Client: The target is the bacterial UPF0434 protein PYK22_02866.

Target sequence: MAISKELLEILVCPLCKTKVELKPDGSGLKCAQCKRVYPIRDDIPVMLIDEAQIEDDQPQVSSGTAS

Starting antibody Fv, each chain numbered sequentially: VH: QVQLQQSGPDVVRPGVSVKISCKGSGYNITDYGNHWVKQSHAKSLEWIGVIILKFDILKYNQKFKGKAAITVDKSSSTAYLELARLTSEDSAIYYCASQKILEAMEYWGQGTSVTVSS VL: DIVLTQSPATLSVTPGDSVSLSCRASQTLADYLHWYQQKSHESPRLLIKYASTLESGIPSRFSGSGSGTDFTLSINSVETEDFGMYFCQQLDFITSTFGAGTKLELK

This is the structural model for those sequences.
Amino acid sequence: MAISKELLEILVCPLCKTKVELKPDGSGLKCAQCKRVYPIRDDIPVMLIDEAQIEDDQPQVSSGTAS
Amino acid sequence: QVQLQQSGPDVVRPGVSVKISCKGSGYNITDYGNHWVKQSHAKSLEWIGVIILKFDILKYNQKFKGKAAITVDKSSSTAYLELARLTSEDSAIYYCASQKILEAMEYWGQGTSVTVSS
Amino acid sequence: DIVLTQSPATLSVTPGDSVSLSCRASQTLADYLHWYQQKSHESPRLLIKYASTLESGIPSRFSGSGSGTDFTLSINSVETEDFGMYFCQQLDFITSTFGAGTKLELK
């Protein structure tokens, strides 16, 4: 089952204390500030800093790429 | 005021099951995390699991999967812990505890002693 | 799986002593670490939430500190009613682990 909307409205990044957003593909909860993606296991968020992966939002153009 | 009242002690034989109740008052049981905690005679505390009806959450400690079953009866404001296929290692005090979401376990029942004897 | 290591296992003191109890986590918790007291024949009682926030009704001689992986519960001038077990707890939104506890006892 999907994470309830009510739960998504209260969850925060444990490091940044800012709201997390469900990724469009449902794979995790992303903090816009630190870019950590918290996993969802068995439809339950795992809100642990060491379990999160940092996912840079930038397209794969750090400099000079695709020019 | 939040109060949690647990069922009385059980002395049971190995291999049977037991069901412990935790009746809550002074709060809406659907809005709280309803946790169960085991305390062995060595005094250690082990988290068994939680049910939160508001968010449709039921989560167990891996150690207690297949041993414990947690349910809630909304109409009686009562949480239950069922323990299956009891052995002497299941002899312990079992606590219910209530967590306001995103808080700690603020409220605890008085504990229920389970003794498994042959 | 998170492991909480409490030390010492037993702390023998005289009323009036000041003491510190340690809890070390196997993972970074930020401030999601709580402390409970359990007196003989009683249920656990919440003392401190979020590493350092004193629960309403708890005497001010109790304080908590630390973040990340290293946490401390301090009792300034122990009183006779303070003897008992002290547990730290990690609570990840809803999942939980407890430390093995520290027994505070009369010397």

Consultant: All structures and binding outcomes here are computational estimates, and none has been measured.

Client: What happens with VH I57W and VL D31N?

Consultant: The pair is predicted to destabilize the complex severely. In the baseline, VH I57 in CDR-H2 grazes target L7 and I44, while VL D31 in CDR-L1 forms a salt bridge with target K17. The mutant has no reliable pose. Tryptophan's bulk or the lost charge could be responsible.

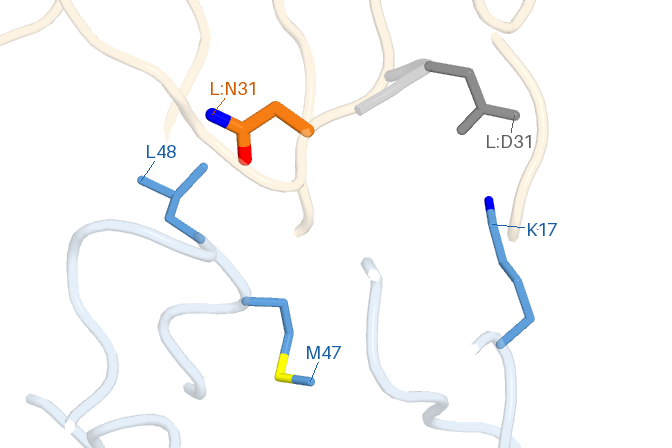
VL D31N laid onto the baseline pose near target K17, M47 and L48, with the old side chain gray, the new one orange and target residues blue. Throughout, dashed lines are the polar contacts of just the one model drawn; the text counts only contacts that most of the models share.

Client: And VH I57V with VL Y32D?

Consultant: This mutant comes out behind in the prediction. VH V57 packs against target I44, but in CDR-L1, VL D32 gives up tyrosine's contact with target P14 and only brushes L48. A short, charged side chain probably covers that proline poorly.

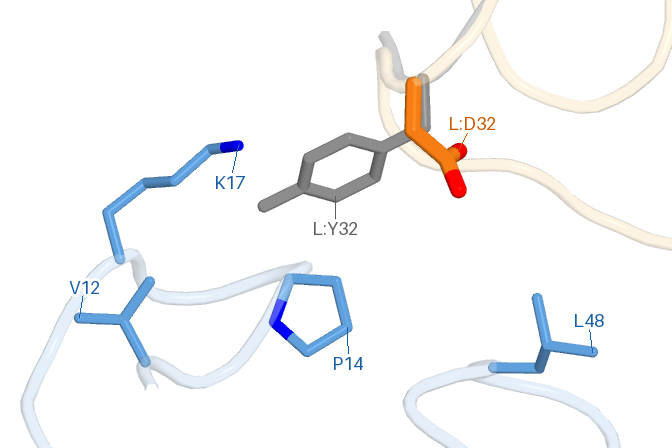
VL Y32D with target V12, P14, K17 and L48.

Client: How about VH L102V in CDR-H3 and VL D92L in CDR-L3?

Consultant: The prediction is essentially unchanged. VL L92 trades aspartate's hydrogen bond to the target M47 backbone for nonpolar packing on P14 and L48. The shorter VH V102 loosens its contact with target I10, which VH I101 picks up, and VL T28 loses a hydrogen bond to target D50. Gains and losses may cancel.

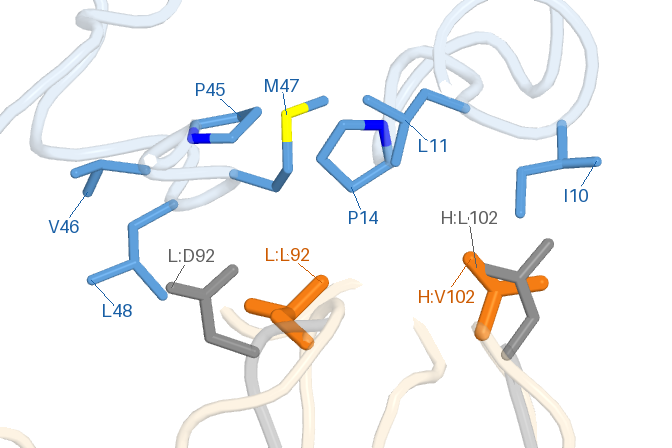
VL D92L and VH L102V with target I10, L11, P14, M47 and L48.

Client: What of VH D56G with VL D92R?

Consultant: The modelled interaction gets much weaker, and no dependable pose emerges. VH D56 in CDR-H2 hardly reaches target M1, whereas VL D92 lies against target M47 and L48. Arginine may be unwelcome on that nonpolar surface, though glycine could also loosen CDR-H2.

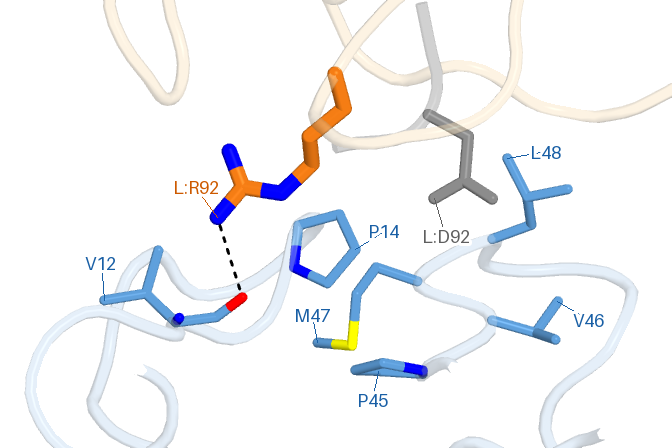
VL D92R near target P14, M47 and L48.

Client: Suppose VL D92L is paired with VH L102F?

Consultant: It comes out level with the baseline in the prediction. VH F102 reaches target L11 as well as I10, VL L92 rests on target P14 and M47 without the backbone hydrogen bond, and VL Y32 gains target K17. Alongside this leucine, valine and phenylalanine at VH 102 fare alike, suggesting some tolerance of size.

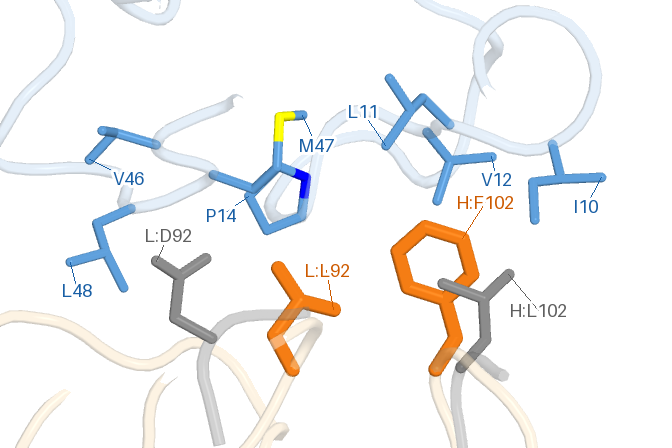
VL D92L and VH L102F with target I10, L11, P14 and M47.

Client: What do VH L58R and VL Y32F do?

Consultant: They are predicted to destabilize the complex. VH 58 in CDR-H2 only skims target I44 either way, and VL F32 keeps target P14, although VL D92 loses its packing on target M47. These small shifts do not reveal whether the added charge or the missing hydroxyl matters.

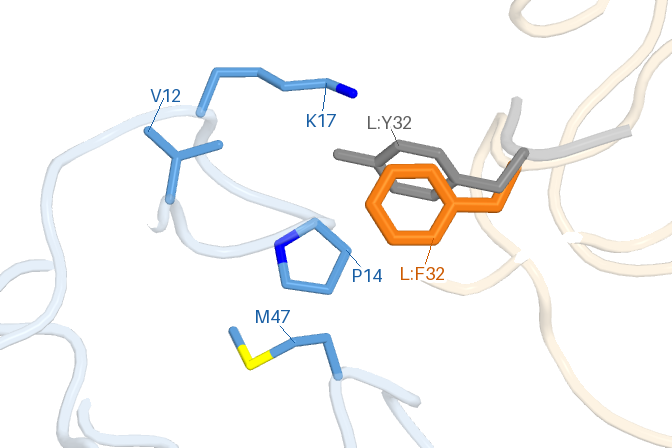
VL Y32F with target V12, P14, K17 and M47.

Client: And VH K59F plus VH L102Y?

Consultant: The modelled interaction gets weaker. VH F59 in CDR-H2 packs on target I44 as lysine does. VH Y102 keeps target I10, adds V12 and hydrogen-bonds to the backbone of both, while VH I57 gains target L7. However, VL D92 loses packing on target M47 and L48, and VL I94 on target I44. The new VH contacts may come at CDR-L3's expense.

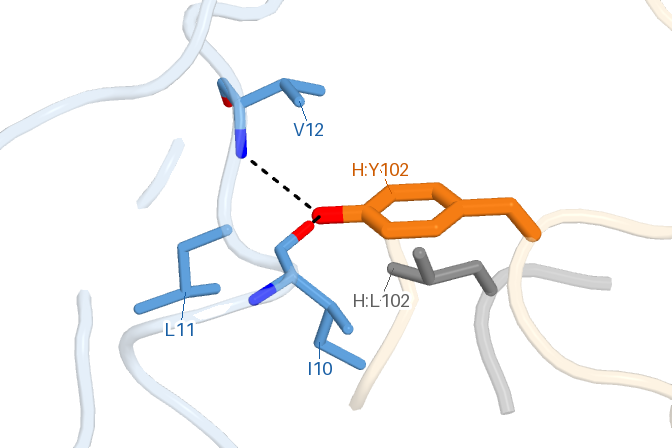
VH L102Y with target I10, L11 and V12.

Client: What about VL A30Q and VL Y32N, both in CDR-L1?

Consultant: Predicted stability stays about the same. VL N32 leaves target P14 and finds no lasting partner. VL Q30 reaches target L15, where alanine only grazes P14 and I49, and VH I101 gains target I10. The tyrosine thus seems dispensable here, perhaps because the new contacts compensate.

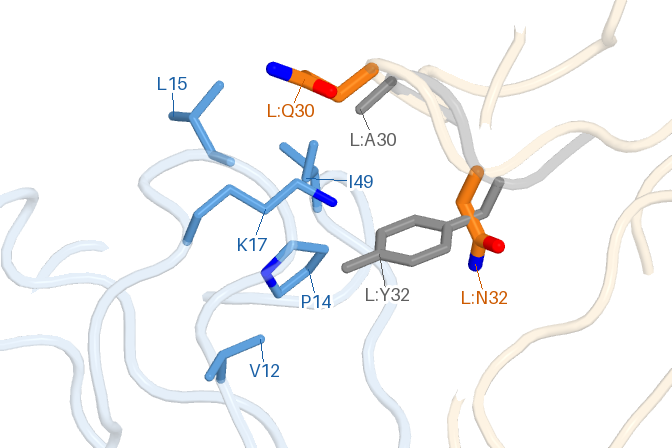
VL A30Q and Y32N with target P14, L15, K17 and I49.

Client: How does VH F55Y with VL T28K fare?

Consultant: It falls behind in the prediction. In CDR-H2, VH Y55 keeps phenylalanine's contacts with the target's helical E6, L7 and I10. In CDR-L1, VL K28 retains the backbone hydrogen bond to target D50, but loses threonine's other bond to D50 and its packing on I49. Threonine's close fit may count for more than an opposite charge.

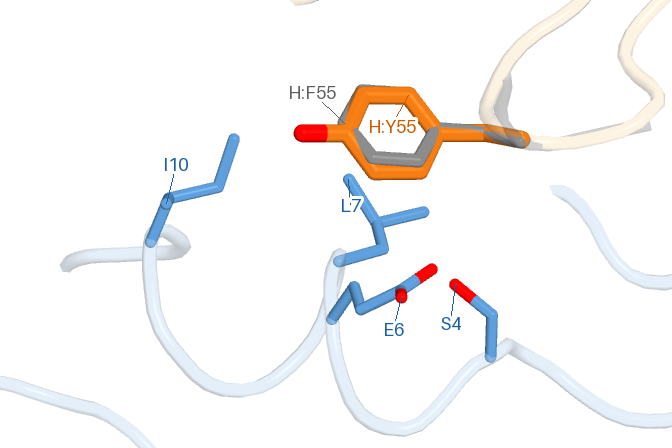
VH F55Y with target S4, E6, L7 and I10.

Client: And VL D31P with VL I94W?

Consultant: Together they are predicted to destabilize the complex. VL P31 meets target P14 but forfeits the K17 salt bridge. In CDR-L3, VL W94 spreads from target I44 onto L7, L11 and P45, while VL F93 loses target L7. Tryptophan may simply compete for a surface its neighbour already covers.

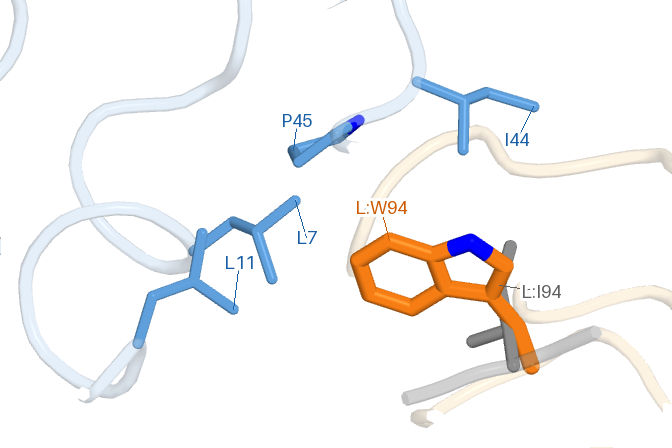
VL I94W with target L7, L11, I44 and P45.

Client: What follows from VH G33F and VL I94V?

Consultant: This mutant comes out ahead in the prediction and becomes the baseline. VH 33 in CDR-H1 has no steady target contact before or after, and the smaller VL V94 still reaches target I44. VH I101 takes over from VH L102 on target I10, and VL D92 stops packing on target M47. An indirect effect on loop shape is possible, but the contacts leave the gain unexplained.

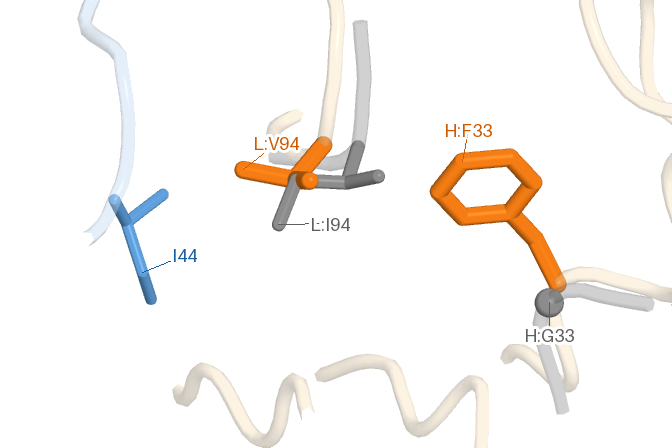
VL I94V and VH G33F with target I44.

Client: From there, what about VH L102P and VL F93P?

Consultant: The pair is predicted to destabilize the complex greatly, leaving no trustworthy pose. Baseline VH L102 only brushes target I10, but VL F93 lies across target L7, L11, P45 and M47. Losing that ring probably removes a hydrophobic anchor, and the prolines may also distort both CDR3 loops.

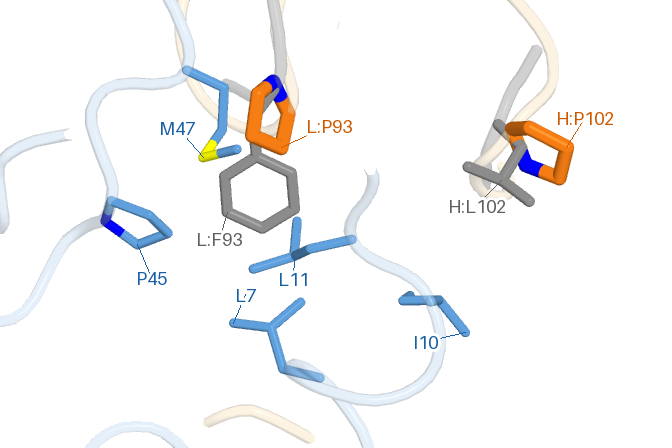
VL F93P and VH L102P near target L7, I10, L11, P45 and M47.

Client: And VH I101T with VL Q90H?

Consultant: The modelled interaction weakens. The smaller, more polar VH T101 largely lets go of target I10. In CDR-L3, VL H90 presses closer to target L48 than glutamine does, and VL D92 regains packing and a hydrogen bond with target M47. Yet VL F93 loses target M47 and VL V94 loses target I44, so reduced nonpolar contact is a plausible cause.

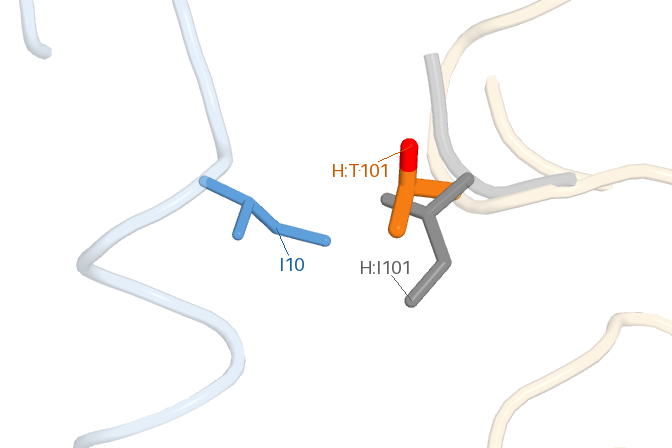
VH I101T with target I10.

Client: What is expected of VH I57D and VL Y32H?

Consultant: They finish far behind in the prediction, without a credible pose. In the baseline, VH I57 rests on target I44 and VL Y32 on target P14. Placing a charge against isoleucine is probably costly, though histidine's share cannot be separated.

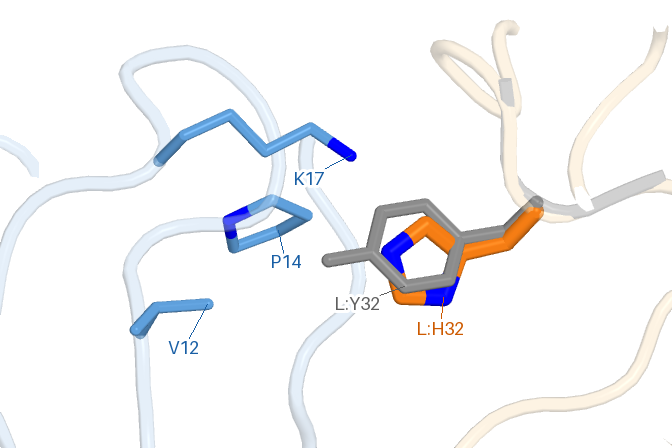
VL Y32H laid onto the baseline pose near target V12, P14 and K17.

Client: How about VL D92V with VL F93Q?

Consultant: The modelled interaction becomes far weaker. VL V92 adds target M47 to aspartate's contact with L48, but VL Q93 keeps only target M47, abandoning L7, L11 and P45. As with proline, removing the aromatic ring is the likeliest explanation, since a polar amide suits this oily patch poorly.

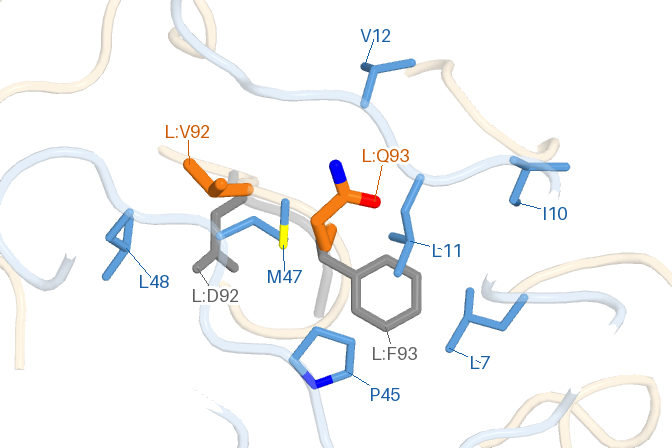
VL F93Q and D92V with target L7, L11, P45, M47 and L48.

Client: And VH L102K with VL D92I?

Consultant: These replacements are predicted to stabilize the complex, and both enter the baseline. VL I92 covers target P14, M47 and L48, where aspartate packs only on L48. VH K102 sits closer to target I10 than leucine does, presumably using its hydrocarbon stem. VL T28 loses its backbone bond to target D50, and VL V94 loses target I44. The added packing may outweigh those losses, but neither replacement can take sole credit.

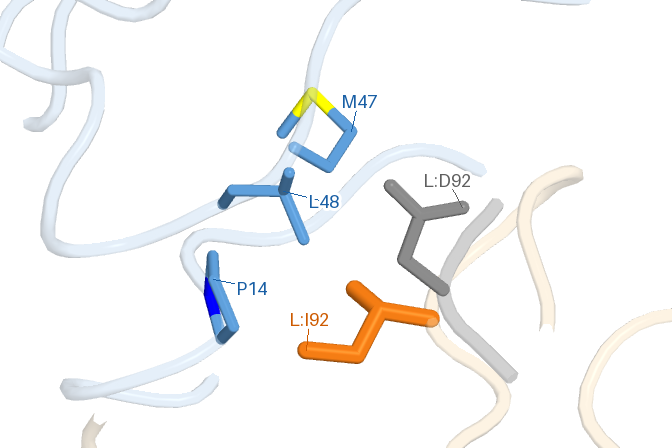
VL D92I with target P14, M47 and L48.

Client: What about VH Y32F and VL Q90M?

Consultant: The modelled interaction gets stronger, so both are carried forward. VH 32 in CDR-H1 stays clear of the target, and VL M90 loses glutamine's faint touch on target L48. Elsewhere, VH I57 packs on target I44 and VL T95 on target L48. Any benefit appears indirect, perhaps through how the loops settle.

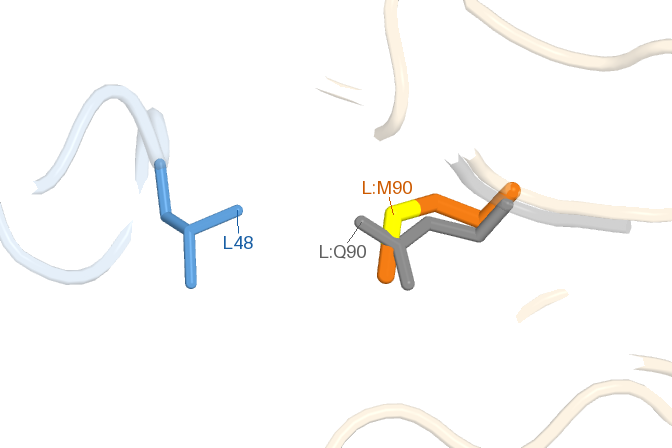
VL Q90M with target L48.

Client: Which design is best overall?

Consultant: The one combining VH Y32F, G33F and L102K with VL Q90M, D92I and I94V. It comes out far ahead of the start in the prediction, with a confidently modelled interface.

Final sequence: VH: QVQLQQSGPDVVRPGVSVKISCKGSGYNITDFFNHWVKQSHAKSLEWIGVIILKFDILKYNQKFKGKAAITVDKSSSTAYLELARLTSEDSAIYYCASQKIKEAMEYWGQGTSVTVSS VL: DIVLTQSPATLSVTPGDSVSLSCRASQTLADYLHWYQQKSHESPRLLIKYASTLESGIPSRFSGSGSGTDFTLSINSVETEDFGMYFCQMLIFVTSTFGAGTKLELK

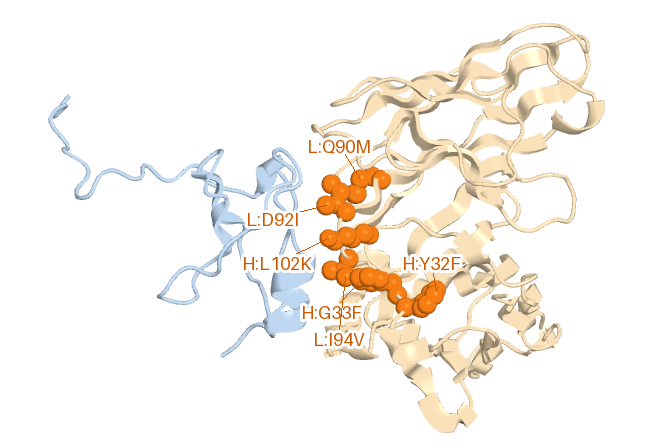
The final complex, with the target pale blue, the binder pale orange and side chains that differ from the start as orange spheres.

Client: So what does this target want from a binder?

Consultant: The predictions favor mostly nonpolar coverage. The clearest preference is for phenylalanine at VL 93, spanning target L7, L11, P45 and M47. Beside it, VL I92 and T95, with framework VL I2, cover target L48. VH F55, I101 and K102 gather on the target helix around I10, with position 102 accepting varied side chains, while VH I57 and K59 meet target I44.

In CDR-L1, the favored design keeps VL D31 for the salt bridge to target K17, VL Y32 against target P14 and K17, and VL Q27 and T28 beside target D50 and I49. Away from direct contact, it has phenylalanines at VH 32 and 33, methionine at VL 90 and valine at VL 94.

The predictions argue against removing the VL 93 ring or the VL 31 charge, and against aspartate at VH 57, arginine at VL 92, or tryptophan at VH 57 or VL 94. Because every mutant pairs replacements, these preferences remain inferences. New contacts deserve caution when they displace existing packing in CDR-L3.